# Fitting a minibinder to a CGNR zinc finger domain

A tryptophan sits in a loop of a zinc finger CGNR domain-containing protein from Ktedonobacterales, just ahead of a helix bearing leucines and arginines. This loop and helix form the target site for a 66-residue minibinder. All structures and binding effects here are computed, and none has been tested by experiment.

Target sequence: MTKERTVSETKARGTESSALFLSGSLALDLVNTEMVVRGKKRDVLSSPDELSHWWQEALAHHPEREHVEGEELAINWTLELLEAVKEVRQALRTLCTHLVEEQAATAEDLEALNRVLSLGYQSLQQTAQGAIIAVYRAHDQQKGRILLPIALSAFRLLTEAERQRLHKCKNERCILFFYDTTKSGTRQWCSLGCLNRSRSIHRYQQIKEQTLQKQKEPAR

Starting binder sequence: MTFFERHGASREAEREFARKLREKYGPDADIWEVADLLFFDPEFSALFSEEQIDEADLDELIKEVL

This is the structural model for those sequences.
């Protein structure tokens, strides 16, 4: 790595140090709080305070999410809650990896998600205008207010989405997942930055292979 | 100067790119569809193989050809 990357990193750090919200899936956005930056694994959720900041931003990115009763109430951002969120993140990453690589979830994957879904239940509520709406209620108000919306996002991804559109970024040095919402299903990288990095690697390998081929041919 | 001209390519190549883009992806192609054709179609990928092309570049190309 070079000194020139330091200047790039200052500008890119301002952009890349932010949490990523790639595809309108809260569950995938949680998985993507782990990322690779300059060859090093980075975790956005490094403390209860970082979890709190991430959650505020995540809510703003997902107005369409399933709402949990009391979600506007203060959350006690503890280390215990952080560890619970990280445990769910790991289970979701394992699930996504199996779906992408094996085209199937395991029974253990589904059981892990079902345990989180069991933190609450759907109920009916009537608005002041008379509309009847679904409201989710949590058995555990601290964990349920954050974990249940995440699990419901994963539930929708698994039951309603086209699973062939779930991708791990094609850049081998990247660990991000995304759901391809393009009309033709052509998105294979999490970002144009990763596409460009992958393109540069591919071109270099083509030149190297052509050089080796020419060296072998003249000798024979 | 157009995107193709800035990279040493002809206006004829740009017209062919626009034609192929519309044929393959339609008149409302998105940035990923543009990138797919530009970077991975053999006719065009060699023209830009050494270039760092960012989102702003692709957005400008989209405005020029769609």
């Amino acid at each position: 790595m070079t000194k020139e990357r330091t200047v790039s990193e200052t500008k890119a750090r301002g952009t890349e140090s932010s949490a990523l919200f790639l595809s309108g899936s809260l569950a995938l956005d949680l998985v993507n709080t782990e990322m690779v930056v300059r060859g090093k694994k980075r975790d956005v959720l490094s403390s209860p305070d970082e979890l709190s900041h991430w959650w505020q931003e995540a809510l703003a990115h997902h107005p369409e999410r399933e709402h949990v009763e009391g979600e506007e109430l203060a959350i006690n951002w503890t280390l215990e809650l952080l560890e619970a969120v990280k445990e769910v993140r790991q289970a979701l990453r394992t699930l996504c990896t199996h779906l992408v690589e094996e085209q199937a979830a395991t029974a253990e994957d589904l059981e892990a998600l079902n345990r989180v879904l069991s933190l609450g239940y759907q109920s009916l509520q009537q608005t002041a205008q008379g509309a009847i709406i679904a409201v989710y209620r949590a058995h555990d108000q601290q964990k349920g207010r954050i974990l249940l919306p995440i699990a419901l996002s994963a539930f929708r991804l698994l039951t309603e989405a086209e699973r062939q559109r779930l991708h791990k970024c094609k850049n081998e040095r990247c660990i991000l997942f995304f759901y391809d919402t393009t009309k033709s299903g052509t998105r294979q990288w999490c970002s144009l930055g990763c596409l460009n990095r992958s393109r540069s690697i591919h071109r270099y390998q083509q030149i190297k292979e052509q050089t080796l081929q020419k060296q072998k041919e003249p000798a024979r | 100067m157009t995107f193709f001209e800035r990279h040493g390519a002809s206006r004829e190549a740009e017209r062919e790119f626009a034609r192929k883009l519309r044929e393959k992806y339609g008149p409302d192609a998105d940035i990923w569809e543009v990138a797919d054709l530009l970077f991975f179609d053999p006719e065009f990928s060699a023209l830009f193989s050494e270039e760092q092309i960012d989102e702003a570049d692709l957005d400008e190309l989209i405005k020029e050809v769609l």

In the starting model, the binder's third helix lays Trp32 and Phe40 against that target tryptophan, Trp189. A binder loop around positions 48 to 53 runs along the target helix, meeting Asn196, Arg199 and Arg203. Every mutation is made in the binder, on the best design so far.

## The third helix and its aromatic face

The first variant combines Glu33 to Asp with Phe39 to Tyr, and it is predicted to bind more loosely than the starting design. Originally, Glu33 hydrogen bonds to target Ser184, while Phe39 rests against target Leu195 and Arg199. The variant yields no reliable bound structure, so its contacts are unknown. Shortening an acid and adding a hydroxyl beside a leucine could each be costly, but this pair cannot separate them. Neither is kept.

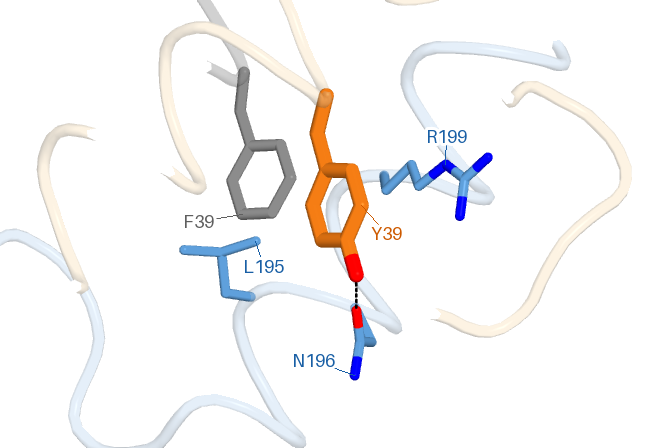
Phe39 to Tyr near Leu195, Asn196 and Arg199, with the old side chain in gray, the new one in orange and target residues in blue. Dashes in these pictures mark polar contacts in a single prediction; the description keeps to bonds found in a majority of the models.

Phe40 to Ile leaves the binder about as sticky toward the target as before, by prediction. Isoleucine touches target Trp189 just as phenylalanine does. Elsewhere, binder Trp32 loses touch with target Leu195, while binder Asp36 and Glu50 settle against target Thr186 and Arg203, respectively. Position 40 seems to need a hydrophobic surface but not necessarily a ring. With no clear gain, Phe40 stays.

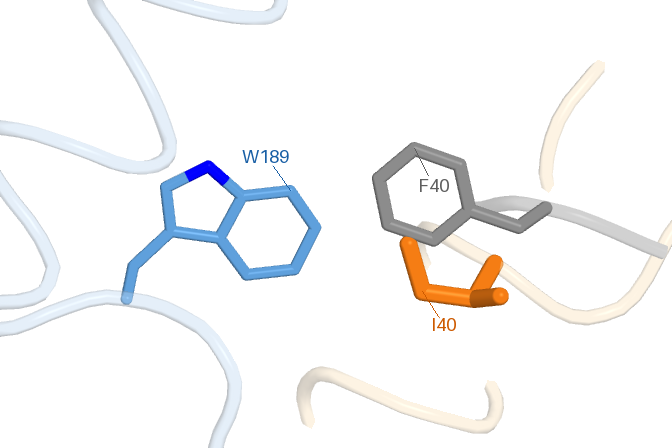
Phe40 to Ile beside target Trp189.

## Charged residues at the edges of the site

When Glu50 is mutated to Tyr, predicted affinity rises. The glutamate forms a salt bridge with target Arg203, and the tyrosine lies against that arginine instead. An exposed salt bridge often earns little, because both charges are already well solvated by water. An aromatic ring can cover arginine's flat guanidinium group and aliphatic stem, which plausibly explains the gain. Tyr50 is carried forward.

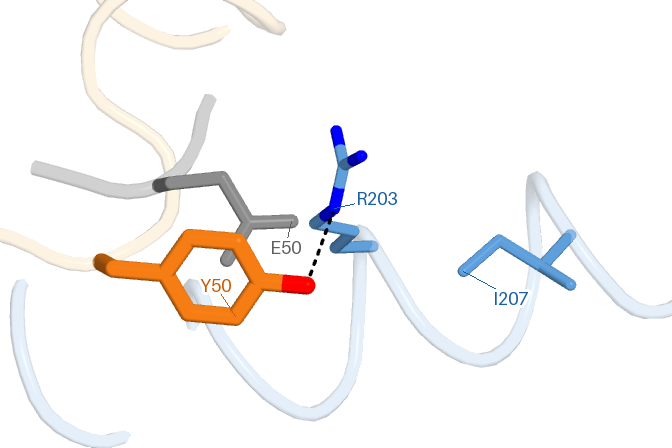
Glu50 to Tyr near target Arg203 and Ile207.

With Glu33 to Asp made alone, the modeled interaction is severely undermined. In the best design so far, Glu33 forms a salt bridge with target Lys183 and both touches and hydrogen bonds to Ser184. With aspartate, no binding arrangement can be trusted. The charge is unchanged, so the likely problem is geometry: a carboxylate held closer to the helix may sit poorly against the target loop. Glu33 is retained.

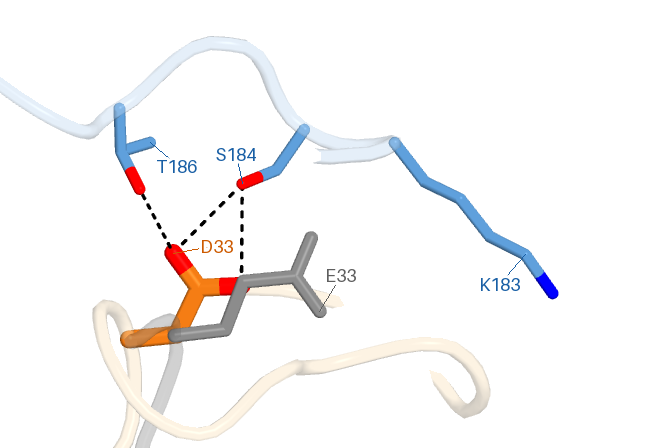
Glu33 to Asp beside target Lys183, Ser184 and Thr186.

The variant pairing Asp36 to Met with Ile53 to Leu is predicted to bind more strongly. Asp36 has no persistent target contact, whereas methionine just grazes target Thr186 and Trp189. Residue 53 hydrogen bonds through its backbone to target Asn196 both before and after. A flexible nonpolar chain may suit the neighborhood of a tryptophan better than an acid, and leucine may ease the loop's conformation. The credit cannot be divided, and both mutations are kept.

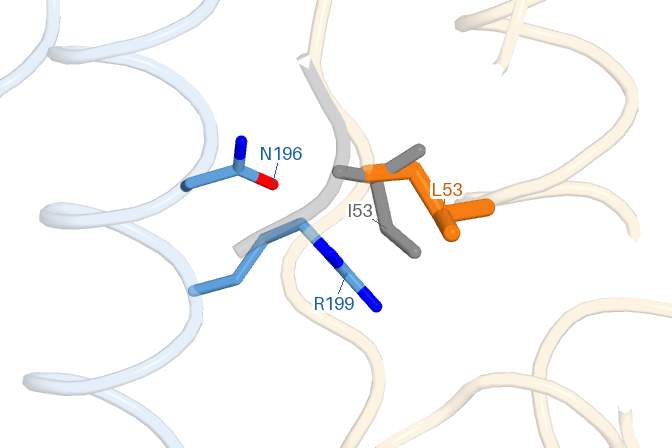
Ile53 to Leu near target Asn196 and Arg199.

## Hydrophobic packing and its supports

Phe39 to Val, together with Ile62 to Leu, is expected to make for much looser binding. Valine still meets target Leu195 and Arg199, and position 62, in the fourth helix, has no lasting target contact with either side chain. However, binder Ile31 parts from target Leu192, and binder Tyr25 and Glu33 lose their polar links to Lys183. The small valine may underfill the space left by the ring, although a change in the binder's own packing at 62 could also contribute. Both mutations are dropped.

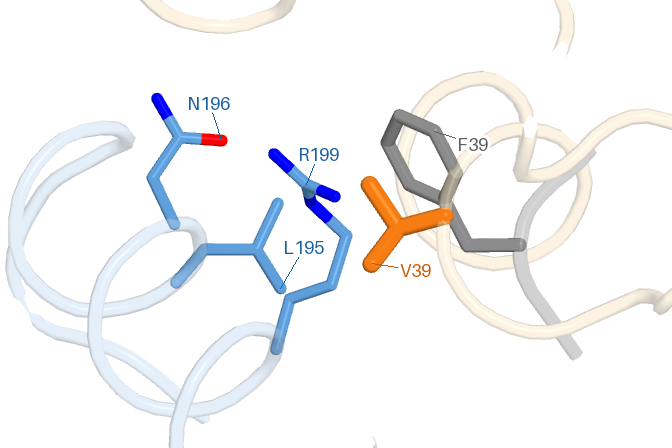
Phe39 to Val near target Leu195, Asn196 and Arg199.

Ile31 to Leu renders the binder far less sticky in the prediction. Both isomers touch target Leu192, but the interface shifts around them. Binder Phe40 gains contact with target Arg199, while the Glu33 salt bridge to target Lys183 disappears, as do hydrogen bonds from binder Ser49 and Gln52 to target Arg203 and Ser200. Isoleucine branches closer to the backbone than leucine, and that shape may help seat the whole binder. Ile31 stays.

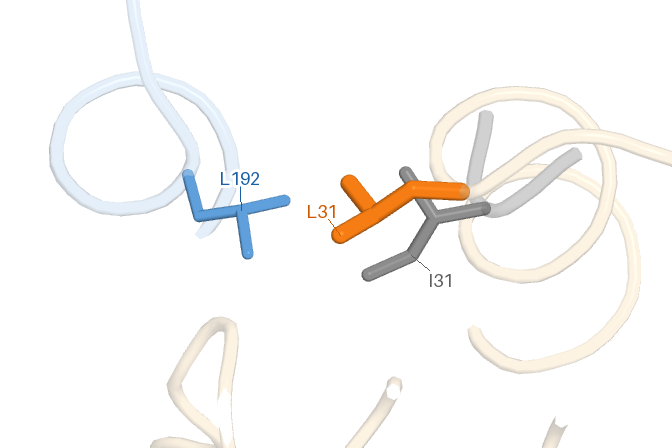
Ile31 to Leu beside target Leu192.

When Met replaces Phe48, computed affinity falls. Either residue hydrogen bonds to target Arg199 through its backbone, so the target contacts do not explain the loss. The ring may brace the binder's own loop in a way that flexible methionine cannot. Phe48 is retained.

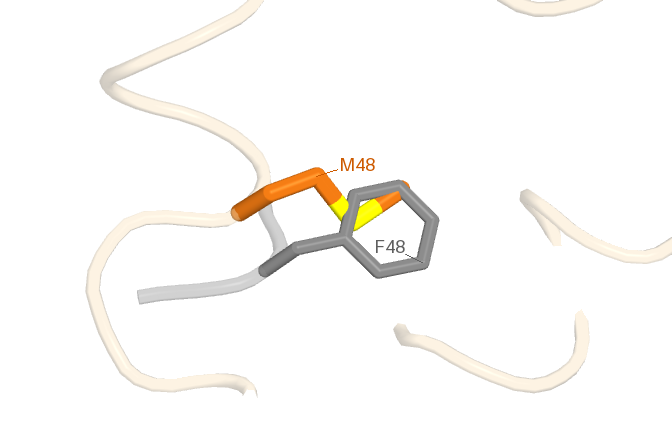
Phe48 to Met, with no target residue close enough to be drawn.

Under Phe40 to Tyr, the predicted interaction is essentially undisturbed. In the best design so far, Phe40 touches both Trp189 and Leu195 of the target, and tyrosine keeps only the tryptophan contact. As with isoleucine, covering Trp189 appears to be enough, and the added hydroxyl brings no evident benefit. The design keeps Phe40.

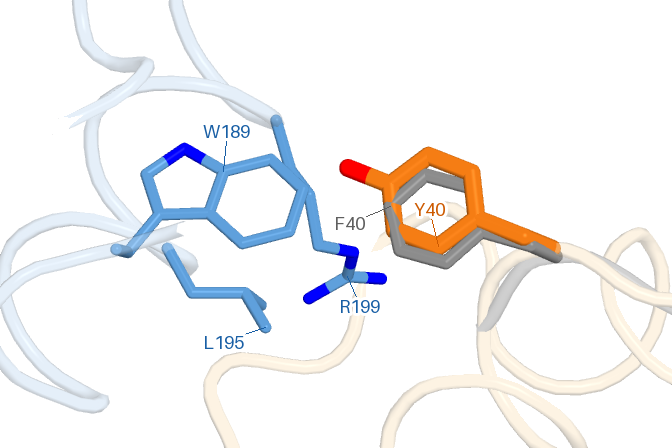
Phe40 to Tyr near target Trp189, Leu195 and Arg199.

## Around the target loop

The variant carrying Ala29 to Gln and Asp54 to Ala is expected to bind far more weakly. Both original residues lie in binder loops and only brush the target, Ala29 at Lys183 and Asp54 at Leu192 and Asn196. The variant cannot be placed on the target with confidence, and such light contacts do not account for so large a loss. Glutamine might crowd a turn, or the aspartate might be needed to stabilize the start of the fourth helix. Neither mutation is kept.

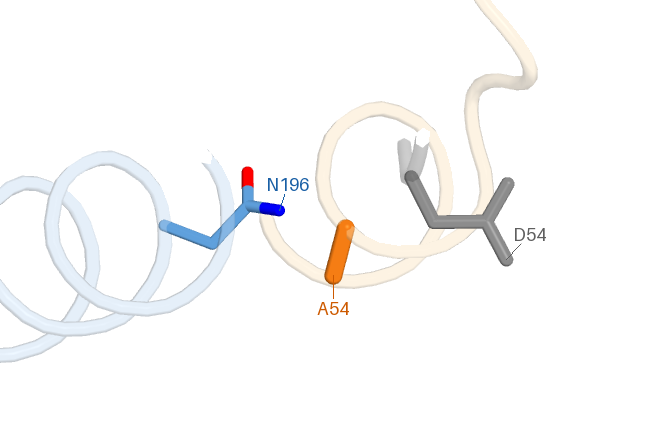
Asp54 to Ala near target Asn196, with the variant laid onto the earlier design's pose.

Trp32 to Asp with Leu53 to Ile is predicted to give a much looser binder. Trp32 nestles among target Thr182, Arg187, Trp189, Ser191 and Leu192, and Leu53 offers its backbone to Asn196. No dependable complex emerges for the variant. Since isoleucine occupies position 53 in earlier designs that do form a modeled complex, suspicion falls mainly on exchanging a broad indole ring for a small charge, though that mutation is not tested alone. Both are discarded.

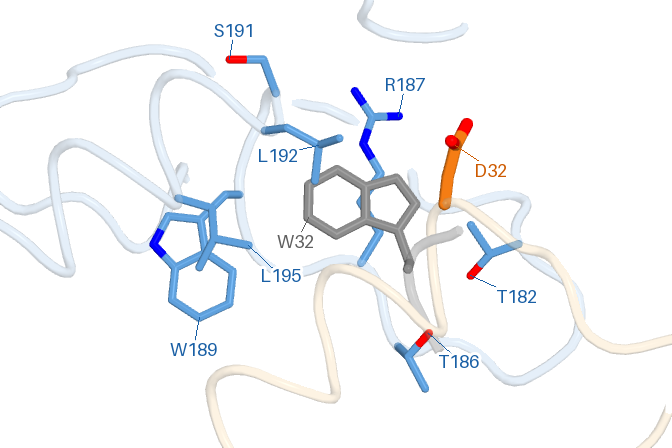
Trp32 to Asp among target Thr182, Thr186, Arg187, Trp189, Ser191, Leu192 and Leu195, with the variant laid onto the earlier design's pose.

Combining Glu33 to Asp with Tyr50 to Asp leaves the binder far less sticky, according to the model. Asp33 hydrogen bonds to target Ser184 and Thr186 but lacks glutamate's salt bridge to Lys183. Asp50 stays against target Arg203 and adds a salt bridge. Elsewhere, binder Tyr25 gains contact with target Thr186, while backbone hydrogen bonds linking Tyr25 to target Lys183 and Ser49 to target Arg203 vanish. New polar contacts evidently do not guarantee improvement. Asp33 is already costly alone, so the share due to Asp50 is unclear, and neither is kept.

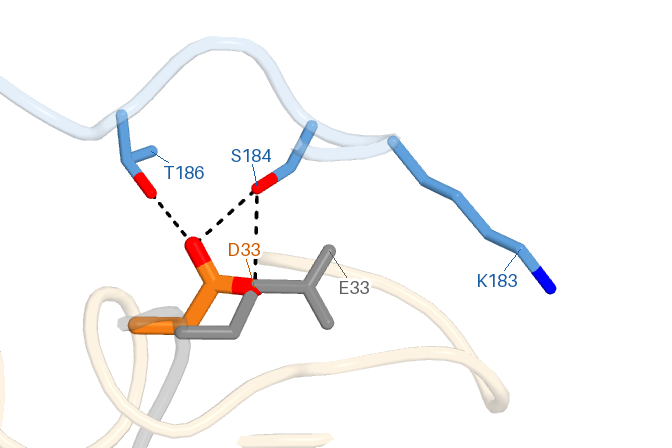
Glu33 to Asp near target Lys183, Ser184 and Thr186.

When Glu33 to Ala and Glu51 to Ala enter together, predicted affinity rises. Ala33 gives up the links to target Lys183 and Ser184 and makes a backbone hydrogen bond to Thr186. Position 51 keeps its backbone hydrogen bond to target Arg199. Binder Asp30 now hydrogen bonds to the side chain and backbone of target Ser184, and binder Tyr25 touches Thr186. Binder Tyr25 and Asp28 lose their polar links to Lys183, and Gln52 no longer rests on target Asn196.

The Glu33 salt bridge is thus dispensable in this setting. Alanine favors helices and may let the target loop settle closer, whereas aspartate puts a charge near the backbone and is a poor helix former. That reading fits every residue tried at 33, but Ala51 may share the credit. Both alanines are carried forward.

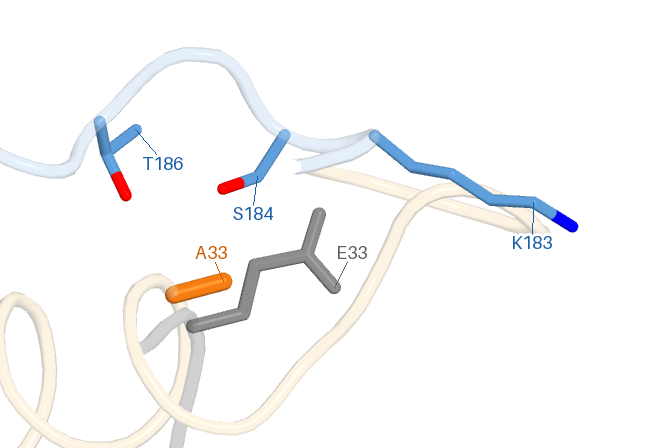
Glu33 to Ala beside target Lys183, Ser184 and Thr186.

## From the tryptophan along the target helix

With Met36 to Glu and Phe40 to Met, the computed interaction is greatly weakened. Met36 now lies against target Trp189; glutamate keeps that contact and adds a hydrogen bond to Gln188. Met40 also touches Trp189 but trades target Leu195 for His202. Meanwhile, binder Asp30 loses its hydrogen bonds to the backbone of target Lys183 and Ser184, and binder Tyr25 leaves Ser184. Because position 40 tolerates other substitutions, the charge beside Trp189 is the likelier cause, although it is not isolated. Met36 and Phe40 stay.

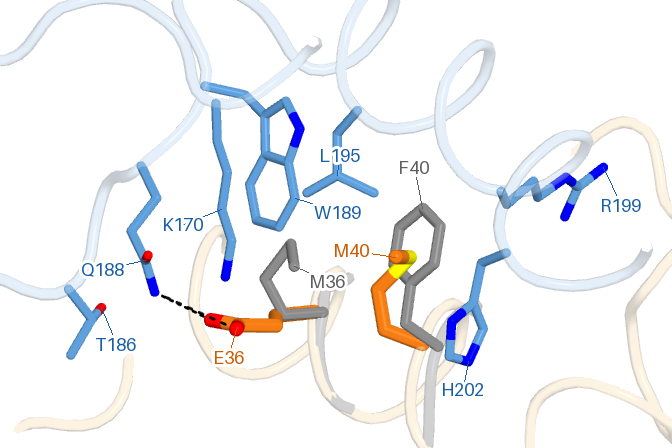
Phe40 to Met and Met36 to Glu near target Lys170, Thr186, Gln188, Trp189, Leu195, Arg199 and His202, with the old binder laid onto the new pose.

The variant with Ser49 to Tyr and Leu53 to Glu is predicted to bind much more weakly. Beforehand, backbone hydrogen bonds tie Ser49 to target Arg199 and Arg203, and Leu53 to Asn196. Afterward, the bound arrangement is too uncertain to read. Backbone contacts depend on loop shape, which either a bulky ring or the loss of a hydrophobic side chain could upset. Both mutations are dropped.

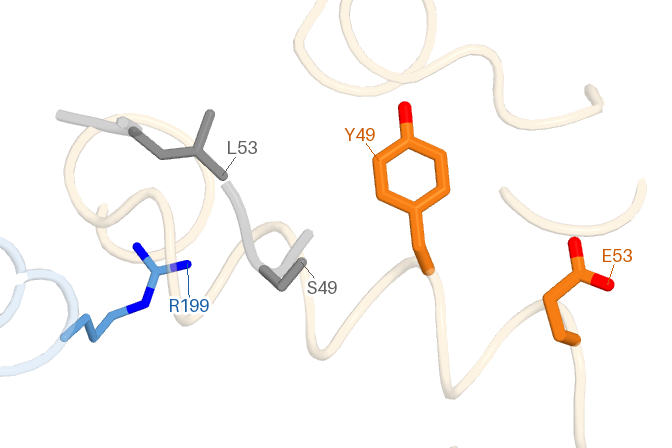
Ser49 to Tyr and Leu53 to Glu near target Arg199, with the variant laid onto the earlier design's pose.

Ser49 to Pro with Tyr50 to Phe is expected to loosen binding. Pro49 keeps the backbone hydrogen bond to target Arg203 but loses the one to Arg199, while Phe50 lies against Arg203 as tyrosine does. Binder Phe40 and Gln52 gain contacts with target Arg199 and Asn196, respectively. Proline's rigid ring may distort the loop, though the missing tyrosine hydroxyl could also matter. Ser49 and Tyr50 are retained.

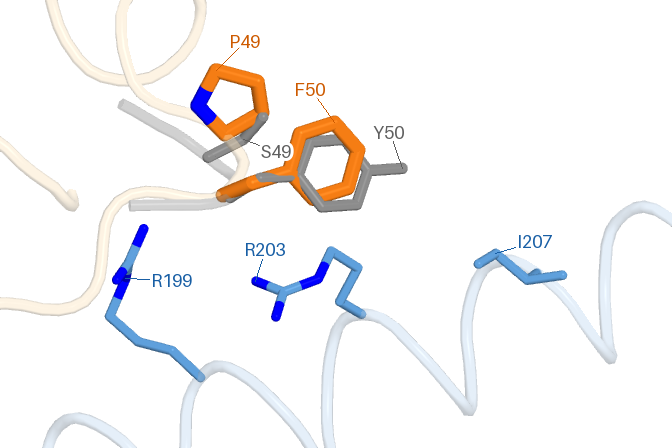
Tyr50 to Phe and Ser49 to Pro near target Arg199, Arg203 and Ile207.

## The interface as a whole

The best design overall carries Glu33 to Ala, Asp36 to Met, Glu50 to Tyr, Glu51 to Ala and Ile53 to Leu. Its interface is modeled with confidence, and it is predicted to bind far better than the starting design.

Final binder sequence: MTFFERHGASREAEREFARKLREKYGPDADIWAVAMLLFFDPEFSALFSYAQLDEADLDELIKEVL

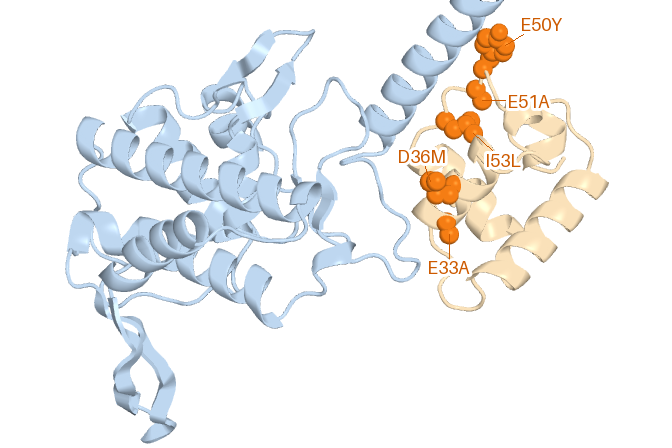
The final complex, with the target in pale blue, the binder in pale orange and side chains that differ from the start as orange spheres.

The predictions favor a hydrophobic center over target Trp189, Leu192 and Leu195. On the binder, this means a large tryptophan at 32, isoleucine specifically at 31, phenylalanine at 39 and a nonpolar residue such as methionine at 36. Position 40 is more forgiving, accepting Phe, Ile or Tyr. Beside the target loop, the favored arrangement has a small alanine at 33, with Asp30 supplying hydrogen bonds.

Along the target helix, the models favor tyrosine at 50 against Arg203 and a binder loop that presents its backbone to Asn196, Arg199 and Arg203, with Phe48, Ser49, Ala51 and Leu53 in place. They argue against aspartate at 33, leucine at 31 and methionine at 48. Less certainly, since the evidence comes from paired mutations, they disfavor acids at 32, 36 and 53 and bulky or rigid residues at 49. Although the site is rich in positive charge, every predicted improvement replaces at least one acidic binder residue with a neutral one.